Substitutions in an antibody Fv against a DUF4406 domain-containing protein

The target was a bacterial DUF4406 domain-containing protein, or possibly one domain of it. The site spanned a helical patch, a neighbouring strand and the loop beyond it.

Target sequence: MKVYIAGKITGNPDYKRQFLDAERYLKSQGHITMNPAVLPAGFEHHEYMTICFAMINVCDAVYFLHNWTVSIGARMEFDHAKSIEKILIFQVVERLESPLPSHMYDNPVFLEVGMNAES

Starting heavy-chain and light-chain variable domains: VH: QVQLQQSGAEVKKPGESLKISCEASGYSSTSFLIGWVRQMPGKGLEWMGIISVGDSVTRYSPPFQGQVTITADRSITTAYLEWSSLKASDTAMYYCARVLLVGGLALFIPWGQGTLVTVSS VL: DIQMTQSPDSLAVSLGERATINCESSQTLSNSDITINFLAWYQQKPGQPPKLLISWASVRESGVPDRFSGSGSGTSFTLTISSLQAEDVAVYYCQQGNRKPVTFGQGTRLEIK

Numbering runs sequentially along each chain, and residues without a heavy-chain or light-chain label belong to the target. Initially, the heavy chain lay mainly along the loop from Val92 to Leu96, while the light chain covered the helical surface around Trp68, Arg75 and Phe78. A script chose each variant's substitutions and applied them to the parent sequence, the best design up to that point. All structures and effects on binding came from computation, and none was measured experimentally.

After heavy-chain Phe32→Met and Arg98→Met, the Fv was predicted to hold the target more loosely than the parent sequence did. Heavy-chain Arg98, in CDR-H3, had formed a salt bridge with Glu94, which the CDR-H1 phenylalanine only grazed. Methionine cannot supply that charge, a plausible cause of the loss, but the variant could not be placed reliably and the two effects were not separated. Neither substitution was kept.

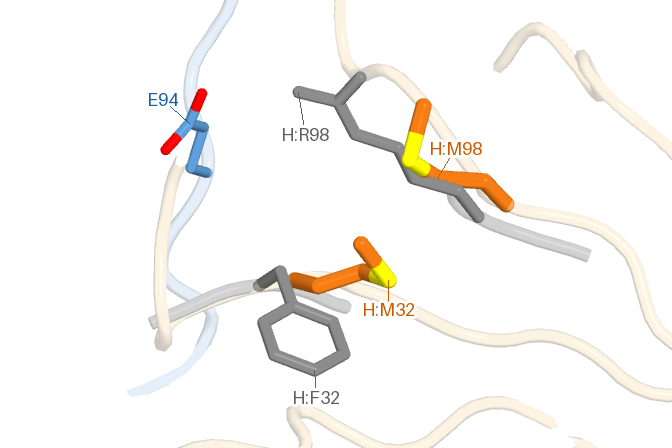
Heavy-chain Arg98→Met and Phe32→Met are shown with Glu94, with old side chains in gray, new ones in orange and target residues in blue. Each close-up shows one of several predicted models, with close polar atoms joined by dashes; only those that persist from model to model count as bonds in the text.

Heavy-chain Val102→Ala with light-chain Asn31→Ser was predicted to enhance affinity relative to the parent sequence. The CDR-H3 valine had rested against Phe90, whereas alanine only brushed Trp68, Phe90, Gln91 and Val92. In CDR-L1, asparagine and serine both touched Arg75 lightly, and serine also grazed Glu118. The pose shifted, bringing light-chain Phe38 against Thr69. Smaller side chains may have let the Fv settle more favorably, although neither could be credited alone. Both were carried forward.

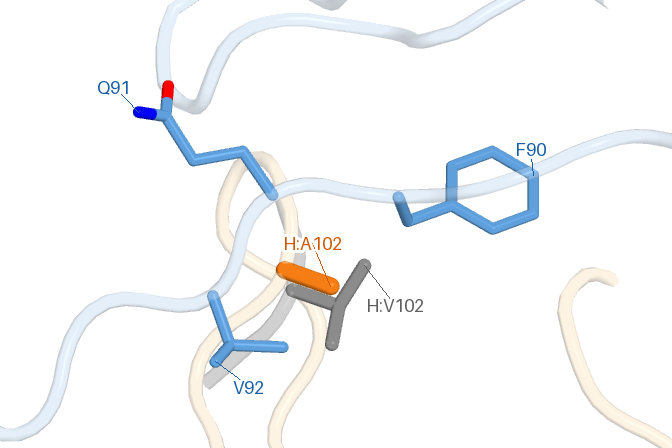
Heavy-chain Val102→Ala is shown with Phe90, Gln91 and Val92.

The computed effect of light-chain Ile36→Val, judged against the new parent sequence, was an improvement. This CDR-L1 isoleucine had contacted Trp68, Thr69, Arg75 and Phe78, and valine retained only Trp68 and Arg75. Losing contacts does not itself explain a gain, but a branched hydrophobic residue one carbon smaller may have fitted the helical surface with less strain. Valine was retained.

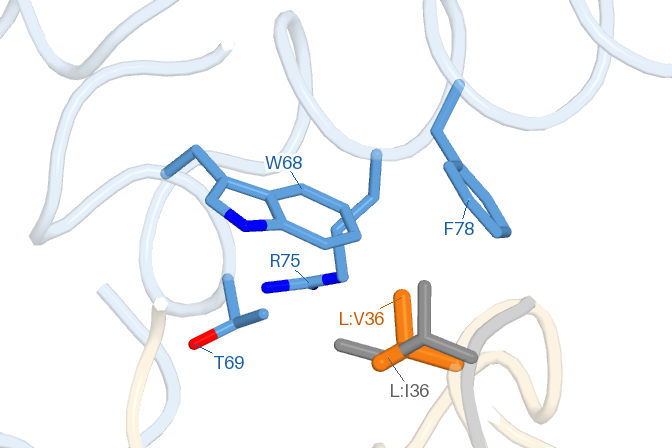
Light-chain Ile36→Val is shown with Trp68, Thr69, Arg75 and Phe78.

With heavy-chain Val99→His in place, the Fv was expected to bind much as before. The CDR-H3 valine had only skimmed Glu94, and histidine was similarly peripheral to Glu94 and Arg95. In a shifted pose, heavy-chain Leu33 gained a backbone hydrogen bond to Glu94 and light-chain Lys100 paired with Glu97, while heavy-chain Ser31 lost its hydrogen bond to the Glu94 backbone. The exchange apparently brought no net benefit, and valine stayed.

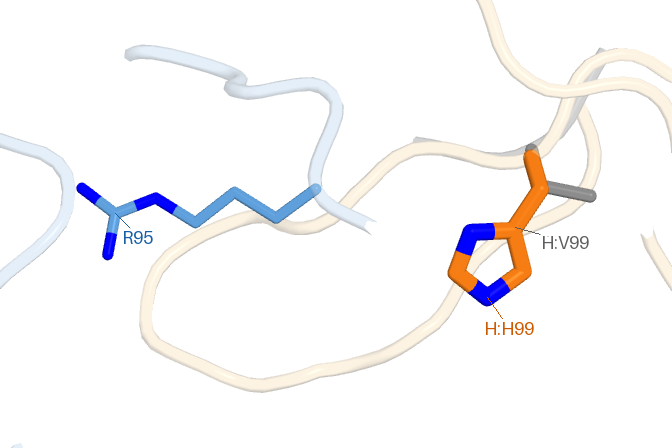
Heavy-chain Val99→His is shown near Arg95, with the old binder superimposed on the new pose.

After light-chain Asp33→Asn and Thr35→Asp, the modelled Fv held the target more loosely than the parent sequence did. Light-chain Asp33 had lain against Arg75 and formed a salt bridge with it, whereas neutral asparagine made no lasting contact. The threonine had grazed Arg75 and Phe78, and its replacement put a negative charge near Asp79. Either CDR-L1 change could have hurt, despite a shift that brought light-chain Ile34 onto Arg75 and light-chain Val36 onto Phe78. Both were dropped.

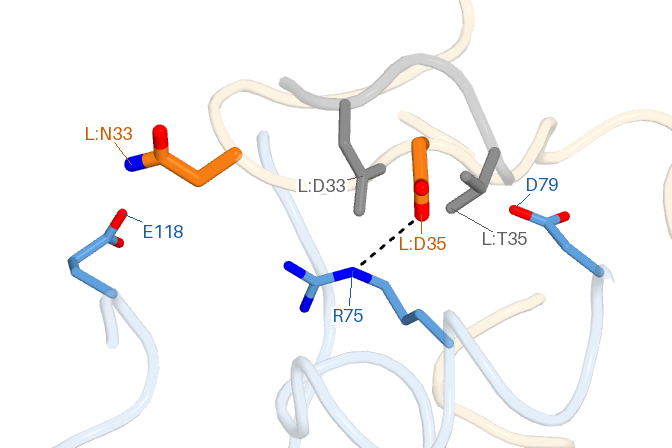
Light-chain Thr35→Asp and Asp33→Asn are shown with Arg75, Asp79 and Glu118.

Heavy-chain Leu33→Tyr, in CDR-H1, was predicted to reduce affinity. Tyrosine preserved the leucine's packing against Glu94, Arg95 and Leu96 and added a hydrogen bond to the Leu96 backbone. However, the pose moved, heavy-chain Ile50 and Val57 came away from Leu96, and heavy-chain Ser31 lost its bond to Glu94. The bulkier ring probably cost its neighbours more than its own hydrogen bond repaid, and leucine remained.

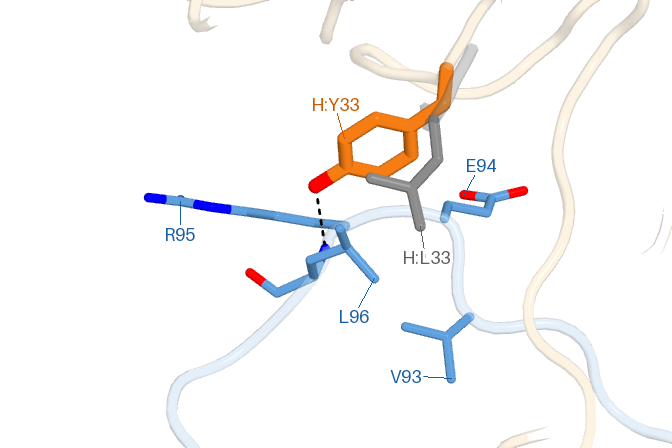
Heavy-chain Leu33→Tyr is shown with Val93, Glu94, Arg95 and Leu96.

The predicted effect of light-chain Val36→Ile and Asn98→Asp was a reduction in binding. Isoleucine regained Thr69 and Phe78, while the CDR-L3 aspartate brushed Asn107 and Phe110 where asparagine had made no persistent contact. The pose shifted, and light-chain Ser58 lost its hydrogen bond to Lys82. The result agreed with the earlier preference for valine, though the aspartate may have contributed. The parent sequence stood.

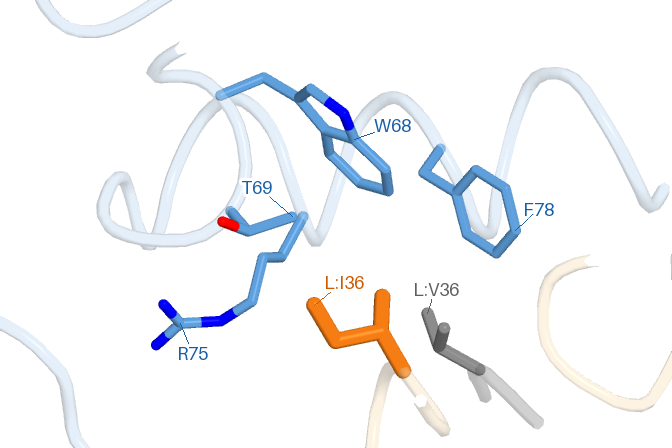
Light-chain Val36→Ile is shown with Trp68, Thr69, Arg75 and Phe78.

Once heavy-chain Arg98→Tyr and light-chain Ser31→Lys were introduced, the Fv was computed to bind more loosely. Tyrosine replaced the Glu94 salt bridge with a glancing contact, and heavy-chain Leu100 and Leu101 lost their packing against Glu94 and Val93, respectively. Lysine kept the serine's contact with Arg75 and added a salt bridge to Asp106, while heavy-chain Ser29 gained a hydrogen bond to Glu94. These gains seemingly could not offset the disruption in CDR-H3, and the pair was discarded.

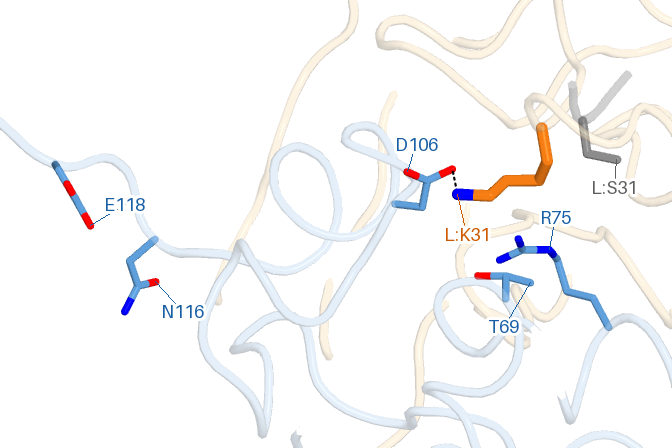
Light-chain Ser31→Lys is shown with Thr69, Arg75, Asp106, Asn116 and Glu118.

After heavy-chain Tyr27→Phe, the Fv was predicted to hold on about as tightly as the parent sequence did. Removing this CDR-H1 hydroxyl abolished a hydrogen bond to Glu94, and the ring lost its contact too. Heavy-chain Leu100 also left Glu94, while light-chain Trp56 gained Phe78. The hydrogen bond therefore appeared dispensable, or readily compensated, but tyrosine stayed.

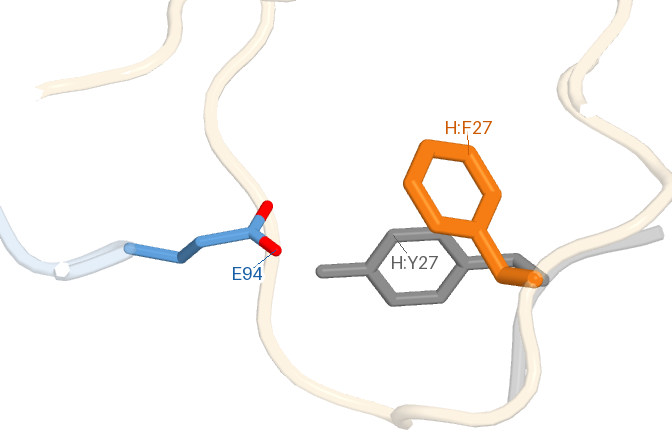
Heavy-chain Tyr27→Phe is shown with Glu94.

Light-chain Arg99→Lys, in CDR-L3, was predicted to preserve affinity. The arginine had paired with Glu112 in the starting design but had no consistent partner in the parent sequence. Lysine kept the positive charge and formed a hydrogen bond with Gly114, although this joined two backbones and did not involve its side chain. It was not carried forward.

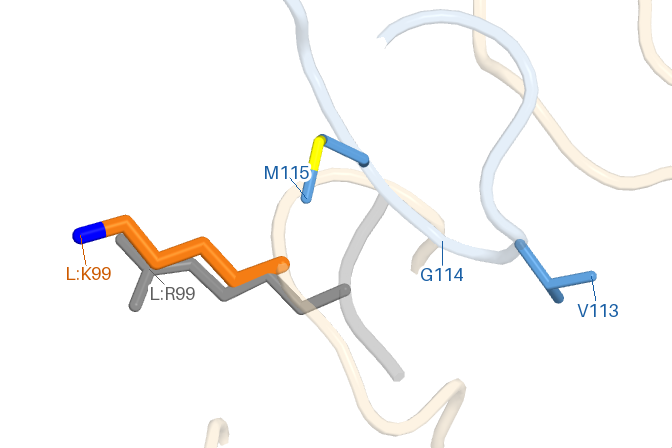
Light-chain Arg99→Lys is shown with Val113, Gly114 and Met115.

The computed effect of heavy-chain Phe32→Trp with light-chain Thr35→Glu was a large reduction in binding. Tryptophan lost the phenylalanine's faint contact with Glu94, and glutamate grazed Asp79 instead of Arg75 and Phe78. As the pose shifted, light-chain Ile34 replaced light-chain Asp33 in packing against Arg75. An acid near Asp79 again suggested repulsion, though the tryptophan's share was unknown. Neither was kept.

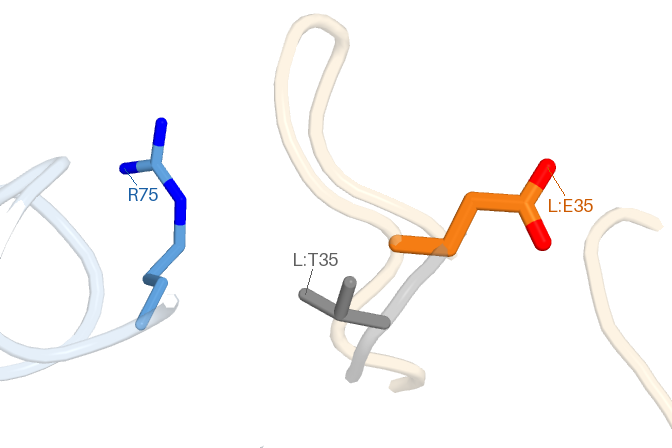
Light-chain Thr35→Glu is shown with Arg75.

With heavy-chain Tyr27→Phe and Arg59→Tyr together, the Fv was expected to bind as before. Phenylalanine again lost Glu94, and the CDR-H2 tyrosine gave up the arginine's marginal contacts with Leu96 and Glu97. In the shifted pose, light-chain Trp56 gained Phe78 and light-chain Val59 gained Lys82, while heavy-chain Leu100 left Glu94 and light-chain Ser58 lost its bond to Lys82. Neither replaced side chain seemed essential, and the parent sequence was unchanged.

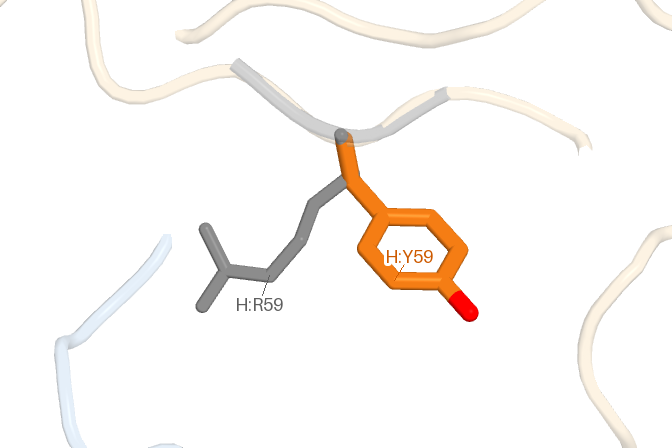
Heavy-chain Arg59→Tyr is shown with the old binder superimposed on the new pose and no target residue near enough to draw.

After light-chain Thr35→Leu, the modelled Fv held the target more tightly than the parent sequence did. Where threonine had merely brushed Arg75 and Phe78, leucine nestled against Arg75, Met76 and Asp79, and light-chain Trp56 gained Phe78. A longer nonpolar side chain could plausibly cover the methionine and the aliphatic parts of its charged neighbours, without the repulsion suspected for aspartate and glutamate. Leucine joined the parent sequence.

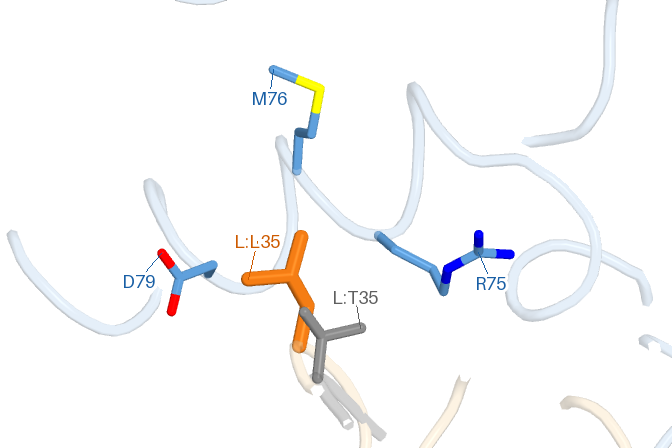
Light-chain Thr35→Leu is shown with Arg75, Met76 and Asp79.

Heavy-chain Arg98→Ile was predicted to reduce affinity sharply. Isoleucine could not reproduce the salt bridge to Glu94, and no dependable binding orientation emerged. This single substitution isolated the arginine's importance, and with the methionine and tyrosine variants it suggested a need for a long, positively charged side chain. Arginine stayed.

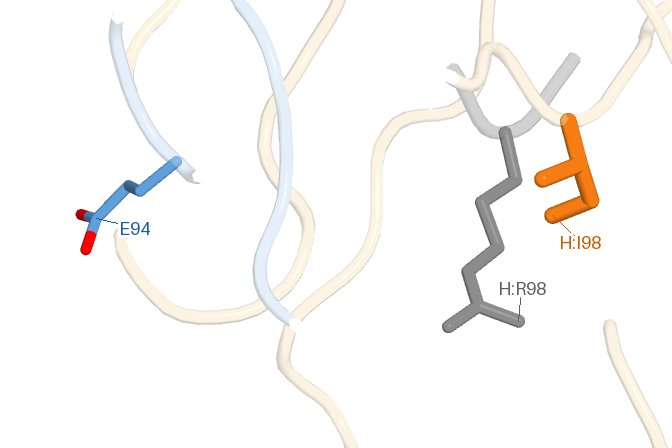
Heavy-chain Arg98→Ile is shown with Glu94.

The predicted effect of heavy-chain Ser52→Glu was neutral. The CDR-H2 serine had rested against Leu96. In a shifted pose, glutamate kept that contact, reached Arg95 and hydrogen-bonded to the Leu96 backbone. The cost of desolvating a carboxylate may have cancelled these additions, and serine was retained.

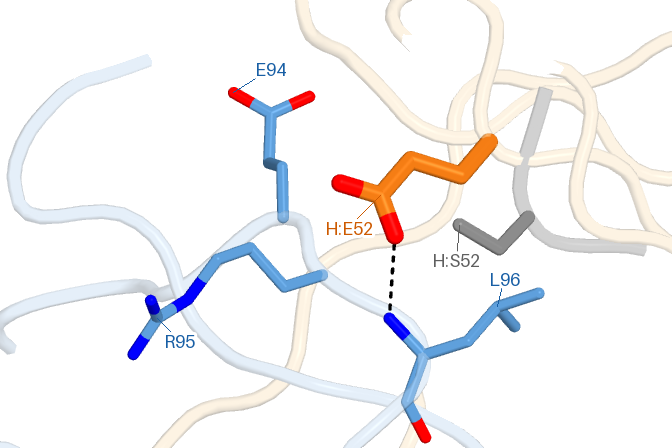
Heavy-chain Ser52→Glu is shown with Glu94, Arg95 and Leu96.

The best design combined heavy-chain Val102→Ala with light-chain Asn31→Ser, Thr35→Leu and Ile36→Val. It was predicted to bind far better than the starting Fv, with moderate confidence in the modelled interface.

Final sequences: VH: QVQLQQSGAEVKKPGESLKISCEASGYSSTSFLIGWVRQMPGKGLEWMGIISVGDSVTRYSPPFQGQVTITADRSITTAYLEWSSLKASDTAMYYCARVLLAGGLALFIPWGQGTLVTVSS VL: DIQMTQSPDSLAVSLGERATINCESSQTLSSSDILVNFLAWYQQKPGQPPKLLISWASVRESGVPDRFSGSGSGTSFTLTISSLQAEDVAVYYCQQGNRKPVTFGQGTRLEIK

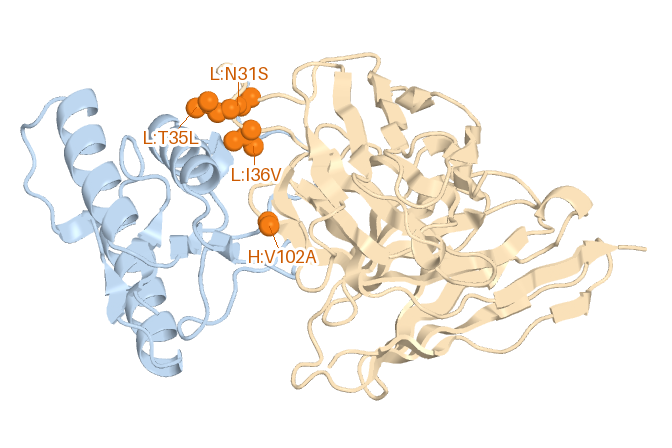
The whole final complex is shown with the target in pale blue, the binder in pale orange and side chains differing from the start as orange spheres.

Along the target's loop, the predictions favored heavy-chain Arg98 paired with Glu94, and heavy-chain Leu33, Ile50 and Val57 gathered around Leu96. CDR-H3 also supplied backbone hydrogen bonds, from heavy-chain Leu101 to Val93 and from heavy-chain Gly103 to His66 and Thr69. On the helical patch they favored leucine at light-chain position 35, compact valine at light-chain position 36 and probably an acid at light-chain position 33, opposite Arg75. Light-chain Trp56 and Val59 covered the hydrophobic surface of Trp68, Phe78, Leu88 and Phe90, though neither was varied. Small residues at heavy-chain position 102 and light-chain position 31 were favored as a pair. The predictions argued against replacing heavy-chain Arg98 with an uncharged residue, putting a bulky ring at heavy-chain position 33 and, on evidence from paired substitutions, placing an acid beside Asp79. Extra contacts alone were a poor guide to predicted binding, which seemed to depend more on matching charge and side-chain size to the site.